# Side-chain recognition between an antibody Fv and a HicB antitoxin

The target is a type II toxin-antitoxin system HicB family antitoxin from an Anaerolineae bacterium.

Target sequence: MNNNPQHDLAYYLTLPYTIEVIADEDGGWFVHIPLLEGCMSQGDTWEEVLEMINDAKEGWLWVALKYGHIIPEPSVIEMQALQVE

Starting Fv, numbered sequentially along each chain: VH: DVQLQESGPSLVKPSQTLSLTCSVTGDSITSDYWSWIRKFPGNRLEYMGYVRPDGYTYYNPSLKSRISITRDTSKNQYYLDLNSVTTEDTATYYCANVLKGYWGQGTLVTVSA VL: DIVLTQSPATLSVTPGNSVSLSCRASQSVSVILHWYQQKSHESPRLLIKYASILHSGIPSRFRGRGRGTRFRLSINSVETEDFGMYFCQQIFSDPSTFGGGTKLEIK

Folding the sequences together gives this model.
Amino acid sequence: MNNNPQHDLAYYLTLPYTIEVIADEDGGWFVHIPLLEGCMSQGDTWEEVLEMINDAKEGWLWVALKYGHIIPEPSVIEMQALQVE
Amino acid sequence: DVQLQESGPSLVKPSQTLSLTCSVTGDSITSDYWSWIRKFPGNRLEYMGYVRPDGYTYYNPSLKSRISITRDTSKNQYYLDLNSVTTEDTATYYCANVLKGYWGQGTLVTVSA
Amino acid sequence: DIVLTQSPATLSVTPGNSVSLSCRASQSVSVILHWYQQKSHESPRLLIKYASILHSGIPSRFRGRGRGTRFRLSINSVETEDFGMYFCQQIFSDPSTFGGGTKLEIK
């Protein structure tokens, strides 16, 4: 648990947070980052939704850093899985 | 279920101090930032200030010499004092946690001789 | 102080049509901007936080977009319950500031 953020926004933006994308019945995409509670967005195309969730992540993390909220980090297992495929 | 409720007088005379209370239920006032915001006739909103979990306060510079925000953690209440009011301070006053989207009902305070 | 300019001041729409509301900041606020709805005699209701995050319980017909100085709130297929005032708020820089509002009214 990180009670004293020792890192800046740039650090957290490099972490490999899992992004979940779900097709919306109305022809779009719903997207969120499960580890960052409430960090979610939506878009009409795959490329748009990735841009929108990255913006949402930046906002979420910025506020957490400014106001001292706890920022969960991806586990070591998640980071290693990205390396090996 | 978080609720915020403003209370205090609806009429204040010029040059007096406007004093309001925000009662919070469902969350602790020491757990986050808690704000006062007012809405003037004509729909203009003004952010007045906040109190932090550690008790530090921030005040809008436009109000700095007149505003005080305090709290009583045992009652889970925080307060607004606005000194030396004029008719220009007539507004609906809200307590709020803008990060979480919690707002009170608002209370209209009229400043009139 | 960062000035937020909302346009149009009033927007008349027939229910079922879609609308887009604009909020422009005098300097960059990154994505640190909220959208609110306020109906007569009610408190503000948070719709969108951080430019694009739909607040819990808000219908998906509301969408926010933007970063920097230009932001938009879209409402797809406006319903009769959507009429009222809409405000943007930046919390990037103290003091936080609000836009002047857009009134959404029935045509």

All structures here are models, and every effect on binding is a prediction drawn from them, not a measurement.

## Round 1: heavy-chain L99Q

Heavy-chain Leu99, in CDR-H3, packs against the target's Tyr67. Versus the starting design, the L99Q variant is probably the stronger binder, and it becomes the incumbent. Glutamine keeps Tyr67 and reaches the target's His69, against which heavy-chain Asp32 and Lys100 now also pack. Its polar tip may suit the histidine's surroundings.

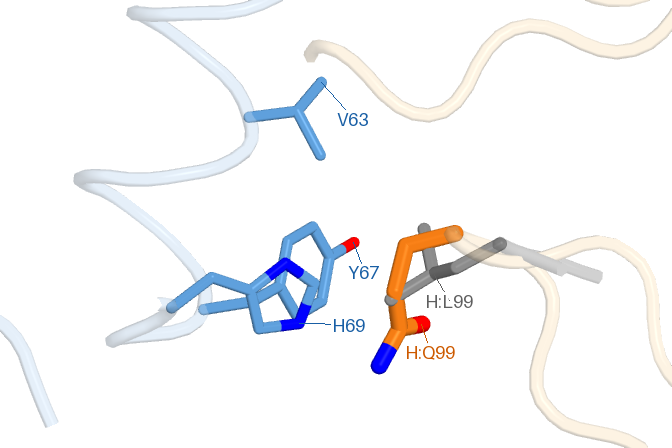
Heavy-chain L99Q near the target's Val63, Tyr67 and His69, with the old side chain gray, the new one orange and target residues blue. Only one of the repeated predictions is pictured each time, with dashes for its possible hydrogen bonds; some don't hold up in repeat predictions, and the text doesn't count them.

## Round 2: light-chain V31N

Light-chain Val31, in CDR-L1, rests on the target's Asp55. The predicted consequence of V31N is a loss in binding, so valine stays. The variant has no reliable modeled pose. Even beside an acid, a compact nonpolar group may fit better than an amide.

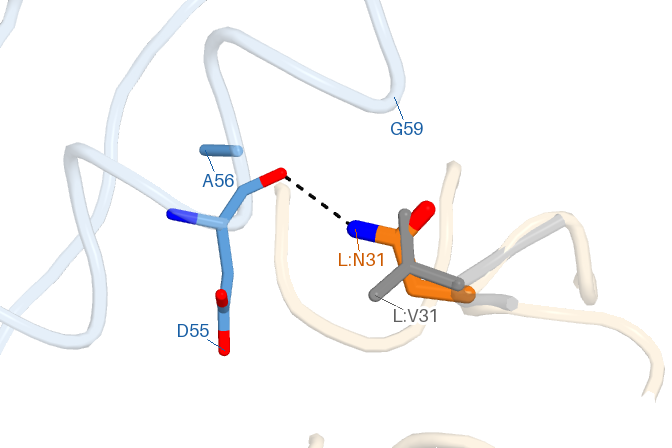
Light-chain V31N with the target's Asp55, Ala56 and Gly59.

## Round 3: light-chain I32V

Light-chain Ile32, also in CDR-L1, lies against Gly59, Trp62 and Val63 on a target helix. Adding I32V should weaken binding, and the incumbent stands. The complex cannot be modeled with confidence, but losing a carbon plausibly leaves this hydrophobic patch underfilled.

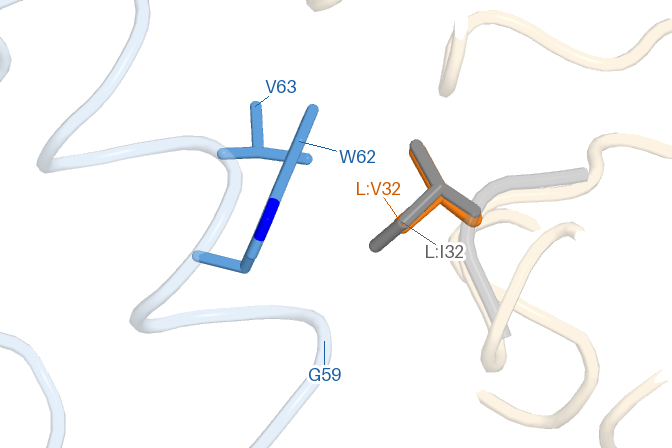
Light-chain I32V with the target's Gly59, Trp62 and Val63.

## Round 4: heavy-chain Q99W

Heavy-chain Gln99 touches the target's Tyr67 and His69. With Q99W, the predicted interaction is undermined, and glutamine is retained. No dependable pose emerges. The indole may be too bulky for a site that accepts leucine and glutamine.

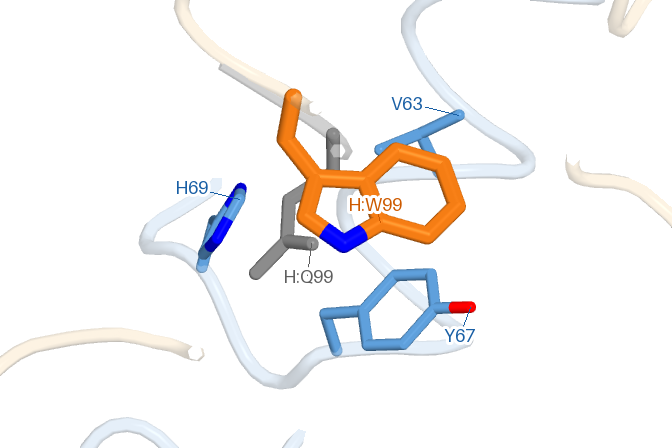
Heavy-chain Q99W with the target's Val63, Tyr67 and His69.

## Round 5: light-chain I91H

Light-chain Ile91, in CDR-L3, packs against the target's Tyr67. The I91H variant is expected to bind far less tightly than the incumbent and is discarded. Its placement is uncertain, though a flat, polar imidazole may be a poor substitute for branched hydrocarbon beside the tyrosine.

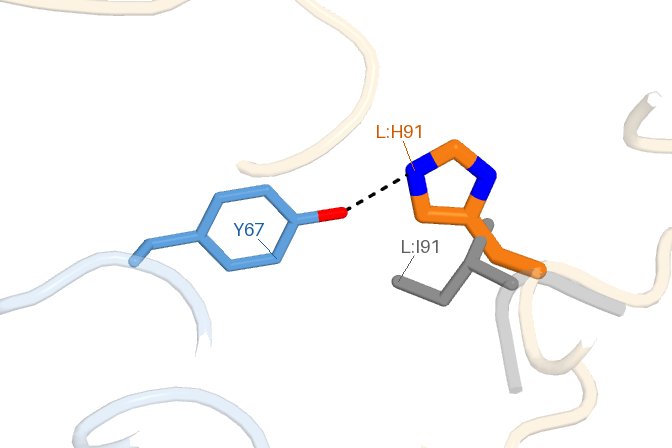
Light-chain I91H with the target's Tyr67.

## Round 6: light-chain S30R

Light-chain Ser30, in CDR-L1, only grazes the target's Glu58. In the models, the S30R variant seems to bind more strongly than the incumbent, which it replaces. Arginine forms a salt bridge with Glu58, probably because it supplies both the reach and the positive charge that serine lacks.

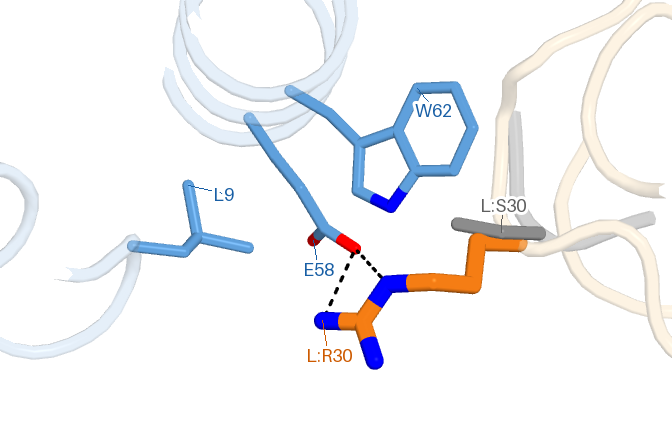
Light-chain S30R with the target's Leu9, Glu58 and Trp62.

## Round 7: heavy-chain D32F

Heavy-chain Asp32, in CDR-H1, hydrogen-bonds to and packs against His69 in a target loop. Versus the incumbent, the D32F variant is probably a much weaker binder, so aspartate stays. The model settles on no clear arrangement. Phenylalanine cannot supply that hydrogen bond, and its bulk may add to the cost.

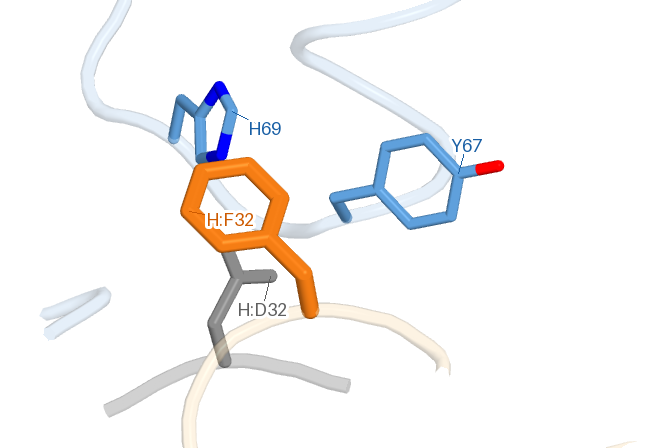
Heavy-chain D32F with the target's Tyr67 and His69.

## Round 8: light-chain Y50F

Light-chain Tyr50, in CDR-L2, covers the target's Gly59, Trp60 and Val63. For Y50F the computed result is a loss in binding, and the mutation is dropped. Phenylalanine touches the same residues, while light-chain Ile32 loses the target's Val63. These contacts do not explain why removing the hydroxyl matters.

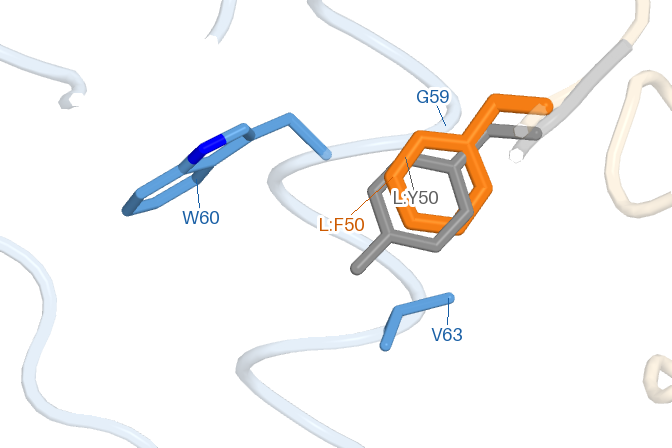
Light-chain Y50F with the target's Gly59, Trp60 and Val63.

## Round 9: light-chain S52N

Light-chain Ser52, in CDR-L2, sits at the edge of contact with the target's Met40, Met52 and Ala56. Adding S52N should tighten binding, and it joins the incumbent. Asparagine hydrogen-bonds to the target's Ser41 and Met52 backbone, and packs against that methionine. Its amide appears well placed to bridge a strand and a helix.

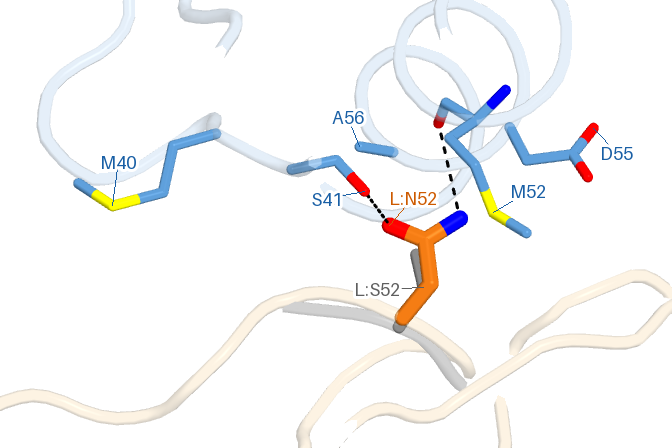
Light-chain S52N with the target's Met40, Ser41, Met52, Asp55 and Ala56.

## Round 10: light-chain Y50I

Light-chain Tyr50 still lies over the target's Gly59, Trp60 and Val63. With Y50I, the predicted interaction is greatly reinforced, giving a new incumbent. Isoleucine keeps Gly59 and Val63 but gives up Trp60, and light-chain Val31 loses the target's Glu58.

Light-chain Asn52 gains a backbone hydrogen bond with the target's Ser41, light-chain Arg65 bonds to the target's Gln42 backbone, and heavy-chain Asp32 regains packing on the target's His69. A branched side chain smaller than a ring may let the surrounding interface seat better.

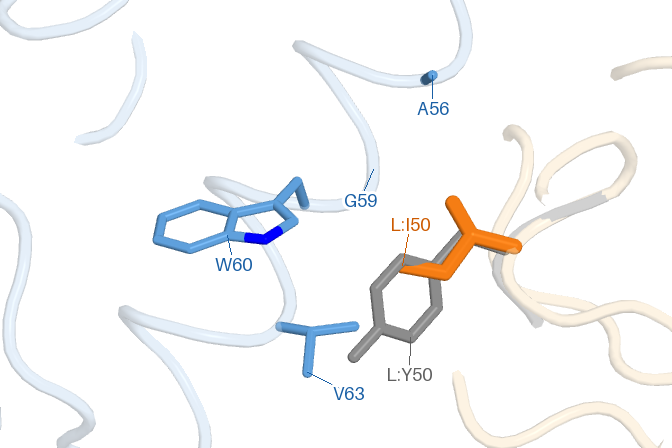
Light-chain Y50I with the target's Ala56, Gly59, Trp60 and Val63.

## Round 11: light-chain I32S

Light-chain Ile32 spans the target's Gly59, Trp62 and Val63. The I32S variant is predicted to bind far less tightly than the incumbent and is rejected. Serine retains only Trp62, and despite new contacts elsewhere, light-chain Asp94 loses its salt bridge to the target's Lys66. Together with I32V, this suggests that the patch needs isoleucine's full nonpolar volume.

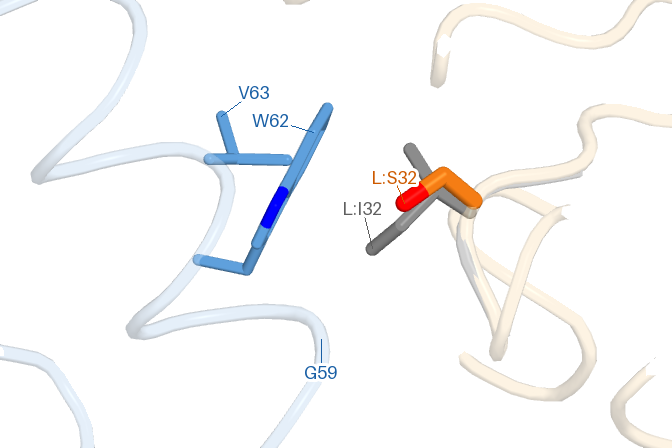
Light-chain I32S with the target's Gly59, Trp62 and Val63.

## Round 12: light-chain N52H

Light-chain Asn52 hydrogen-bonds to the target's Ser41 and Met52 backbone. The modeled N52H variant seems to bind less strongly than the incumbent, so asparagine remains. Histidine packs against the target's Met52 and Asp55 but makes none of those bonds, and packing alone apparently cannot replace them.

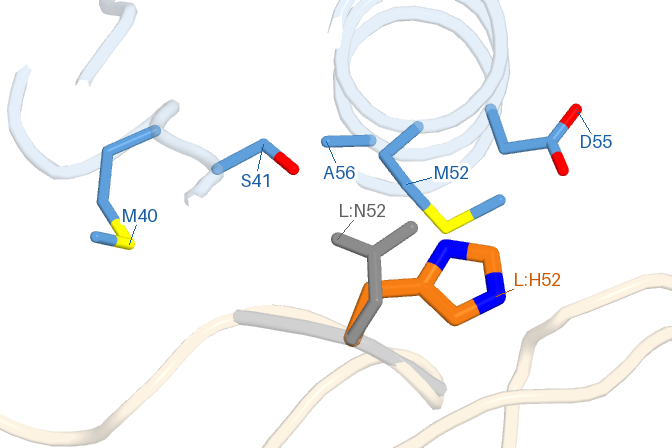
Light-chain N52H with the target's Met40, Ser41, Met52, Asp55 and Ala56.

## Round 13: heavy-chain D32K

Heavy-chain Asp32 holds its hydrogen bond to the target's His69. Versus the incumbent, the D32K variant is probably the weaker binder and is set aside. Lysine finds no stable partner, while heavy-chain Tyr33 and light-chain Ile91 lose contacts with the target's Lys66 and Tyr67, respectively. As with D32F, the missing carboxylate is a likely cause.

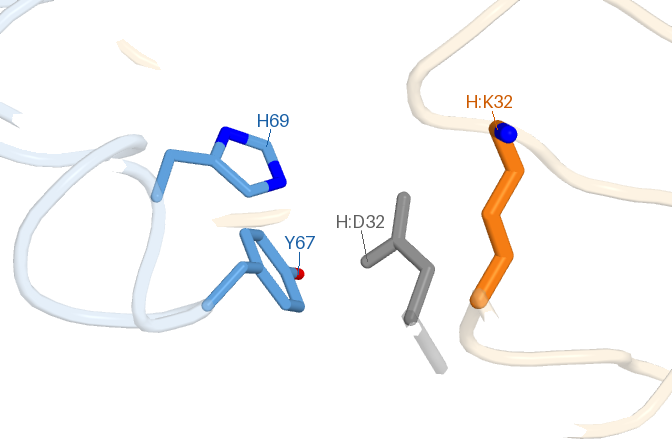
Heavy-chain D32K with the target's Tyr67 and His69.

## Round 14: light-chain N52E

Light-chain Asn52 links the target's Ser41 and Met52. The predicted effect of N52E is a loss in binding, leaving the incumbent unchanged. Glutamate still bonds to the target's Ser41 and packs on Met52 and Ala56, but it cannot donate to a backbone carbonyl and brings negative charge near Asp55. Both may count against it, as may a lost salt bridge between light-chain Arg67 and the target's Glu58.

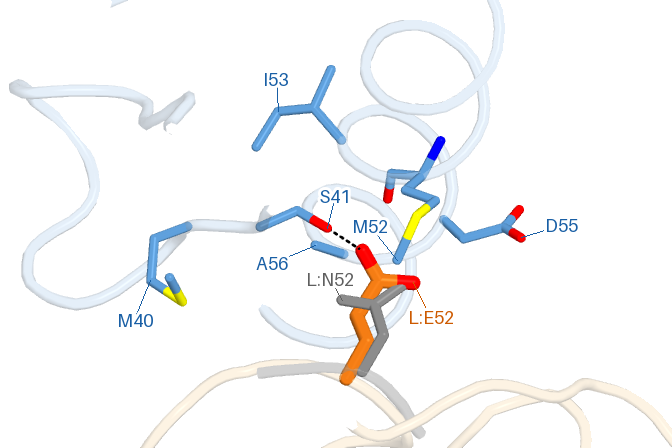
Light-chain N52E with the target's Met40, Ser41, Met52, Ile53, Asp55 and Ala56.

## Round 15: light-chain D94K

Light-chain Asp94, in CDR-L3, forms a salt bridge with the target's Lys66. Adding D94K should weaken binding, so it is not adopted. The new lysine scarcely meets Lys66, and light-chain Ile91 loses its backbone hydrogen bond to that residue. Turning an attractive pair into like charges probably loosens this region.

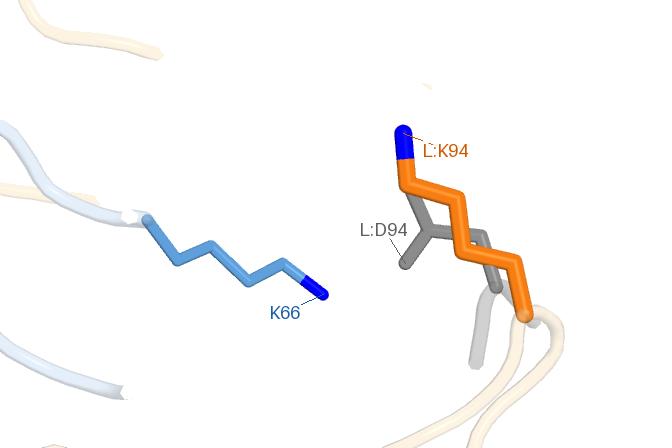
Light-chain D94K with the target's Lys66.

## Round 16: light-chain N52A

Light-chain Asn52 contributes hydrogen bonds at the target's Ser41 and Met52, plus packing on the latter. With N52A, the predicted interaction is undermined, and asparagine is kept. Alanine merely brushes the target's Met40 and Met52, and light-chain Arg67 trades the target's Glu58 for Glu51. Alongside serine, histidine and glutamate, this points to the amide's particular reach and bonding pattern.

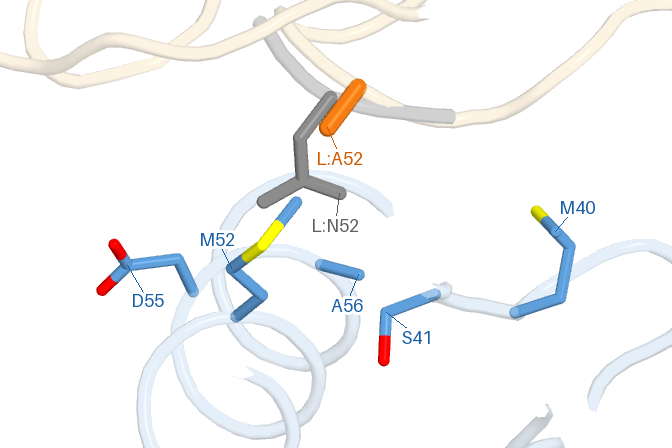
Light-chain N52A with the target's Met40, Ser41, Met52, Asp55 and Ala56.

## Round 17: light-chain I50V

Light-chain Ile50 packs against the target's Gly59 and Val63. The I50V variant is expected to bind about as tightly as the incumbent, which stays in place. Valine touches only Gly59. Light-chain Ile32 loses the target's Gly59 and Val63, while light-chain Val31 and Ile53 pick up the target's Glu58 and Trp60, respectively. These shifts may offset each other, leaving either branched residue suitable.

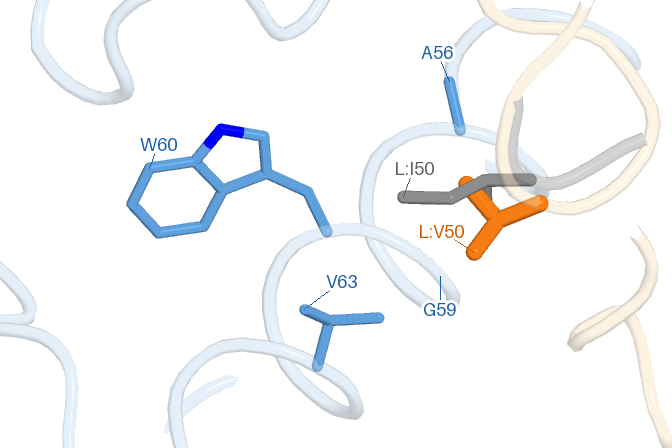
Light-chain I50V with the target's Ala56, Gly59, Trp60 and Val63.

## The final design and what the target favors

The best design combines heavy-chain L99Q with light-chain S30R/Y50I/S52N. Its interface is confidently modeled, and it is predicted to bind far better than the starting Fv.

Final sequence: VH: DVQLQESGPSLVKPSQTLSLTCSVTGDSITSDYWSWIRKFPGNRLEYMGYVRPDGYTYYNPSLKSRISITRDTSKNQYYLDLNSVTTEDTATYYCANVQKGYWGQGTLVTVSA VL: DIVLTQSPATLSVTPGNSVSLSCRASQSVRVILHWYQQKSHESPRLLIKIANILHSGIPSRFRGRGRGTRFRLSINSVETEDFGMYFCQQIFSDPSTFGGGTKLEIK

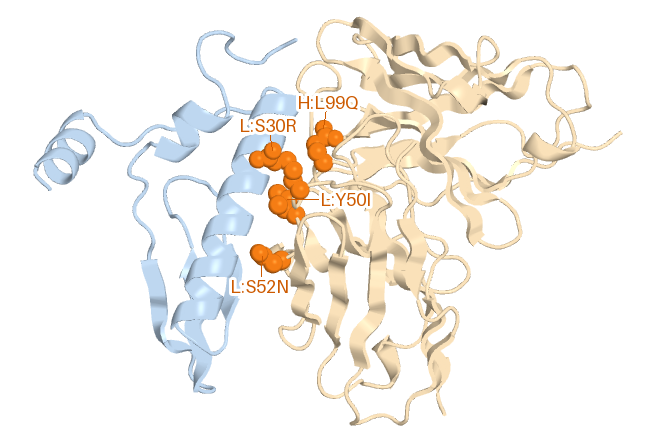
The final complex, with the target pale blue, the binder pale orange and side chains that differ from the start as orange spheres.

The predictions favor branched aliphatic residues against the target's Gly59, Trp62 and Val63: isoleucine at light-chain 32, and isoleucine or valine at light-chain 50. They also favor light-chain Val31 on the target's Asp55, and light-chain Ile91 and heavy-chain Gln99 on its Tyr67.

Around this core, the models prefer matched polar partners: light-chain Asn52 for the target's Ser41 and Met52, heavy-chain Asp32 for its His69, light-chain Asp94 for its Lys66, and light-chain Arg30 for its Glu58. Light-chain framework Arg63, Arg65 and Arg67 pair with the target's Asp44, Glu48 and Asp55/Glu58, respectively, though no round varies them.

The predictions argue against shrinking light-chain Ile32, placing rings at light-chain 50, 52 or 91 or heavy-chain 32 or 99, trading away hydrogen bonds for packing, and setting like charges beside the target's Asp55 or Lys66.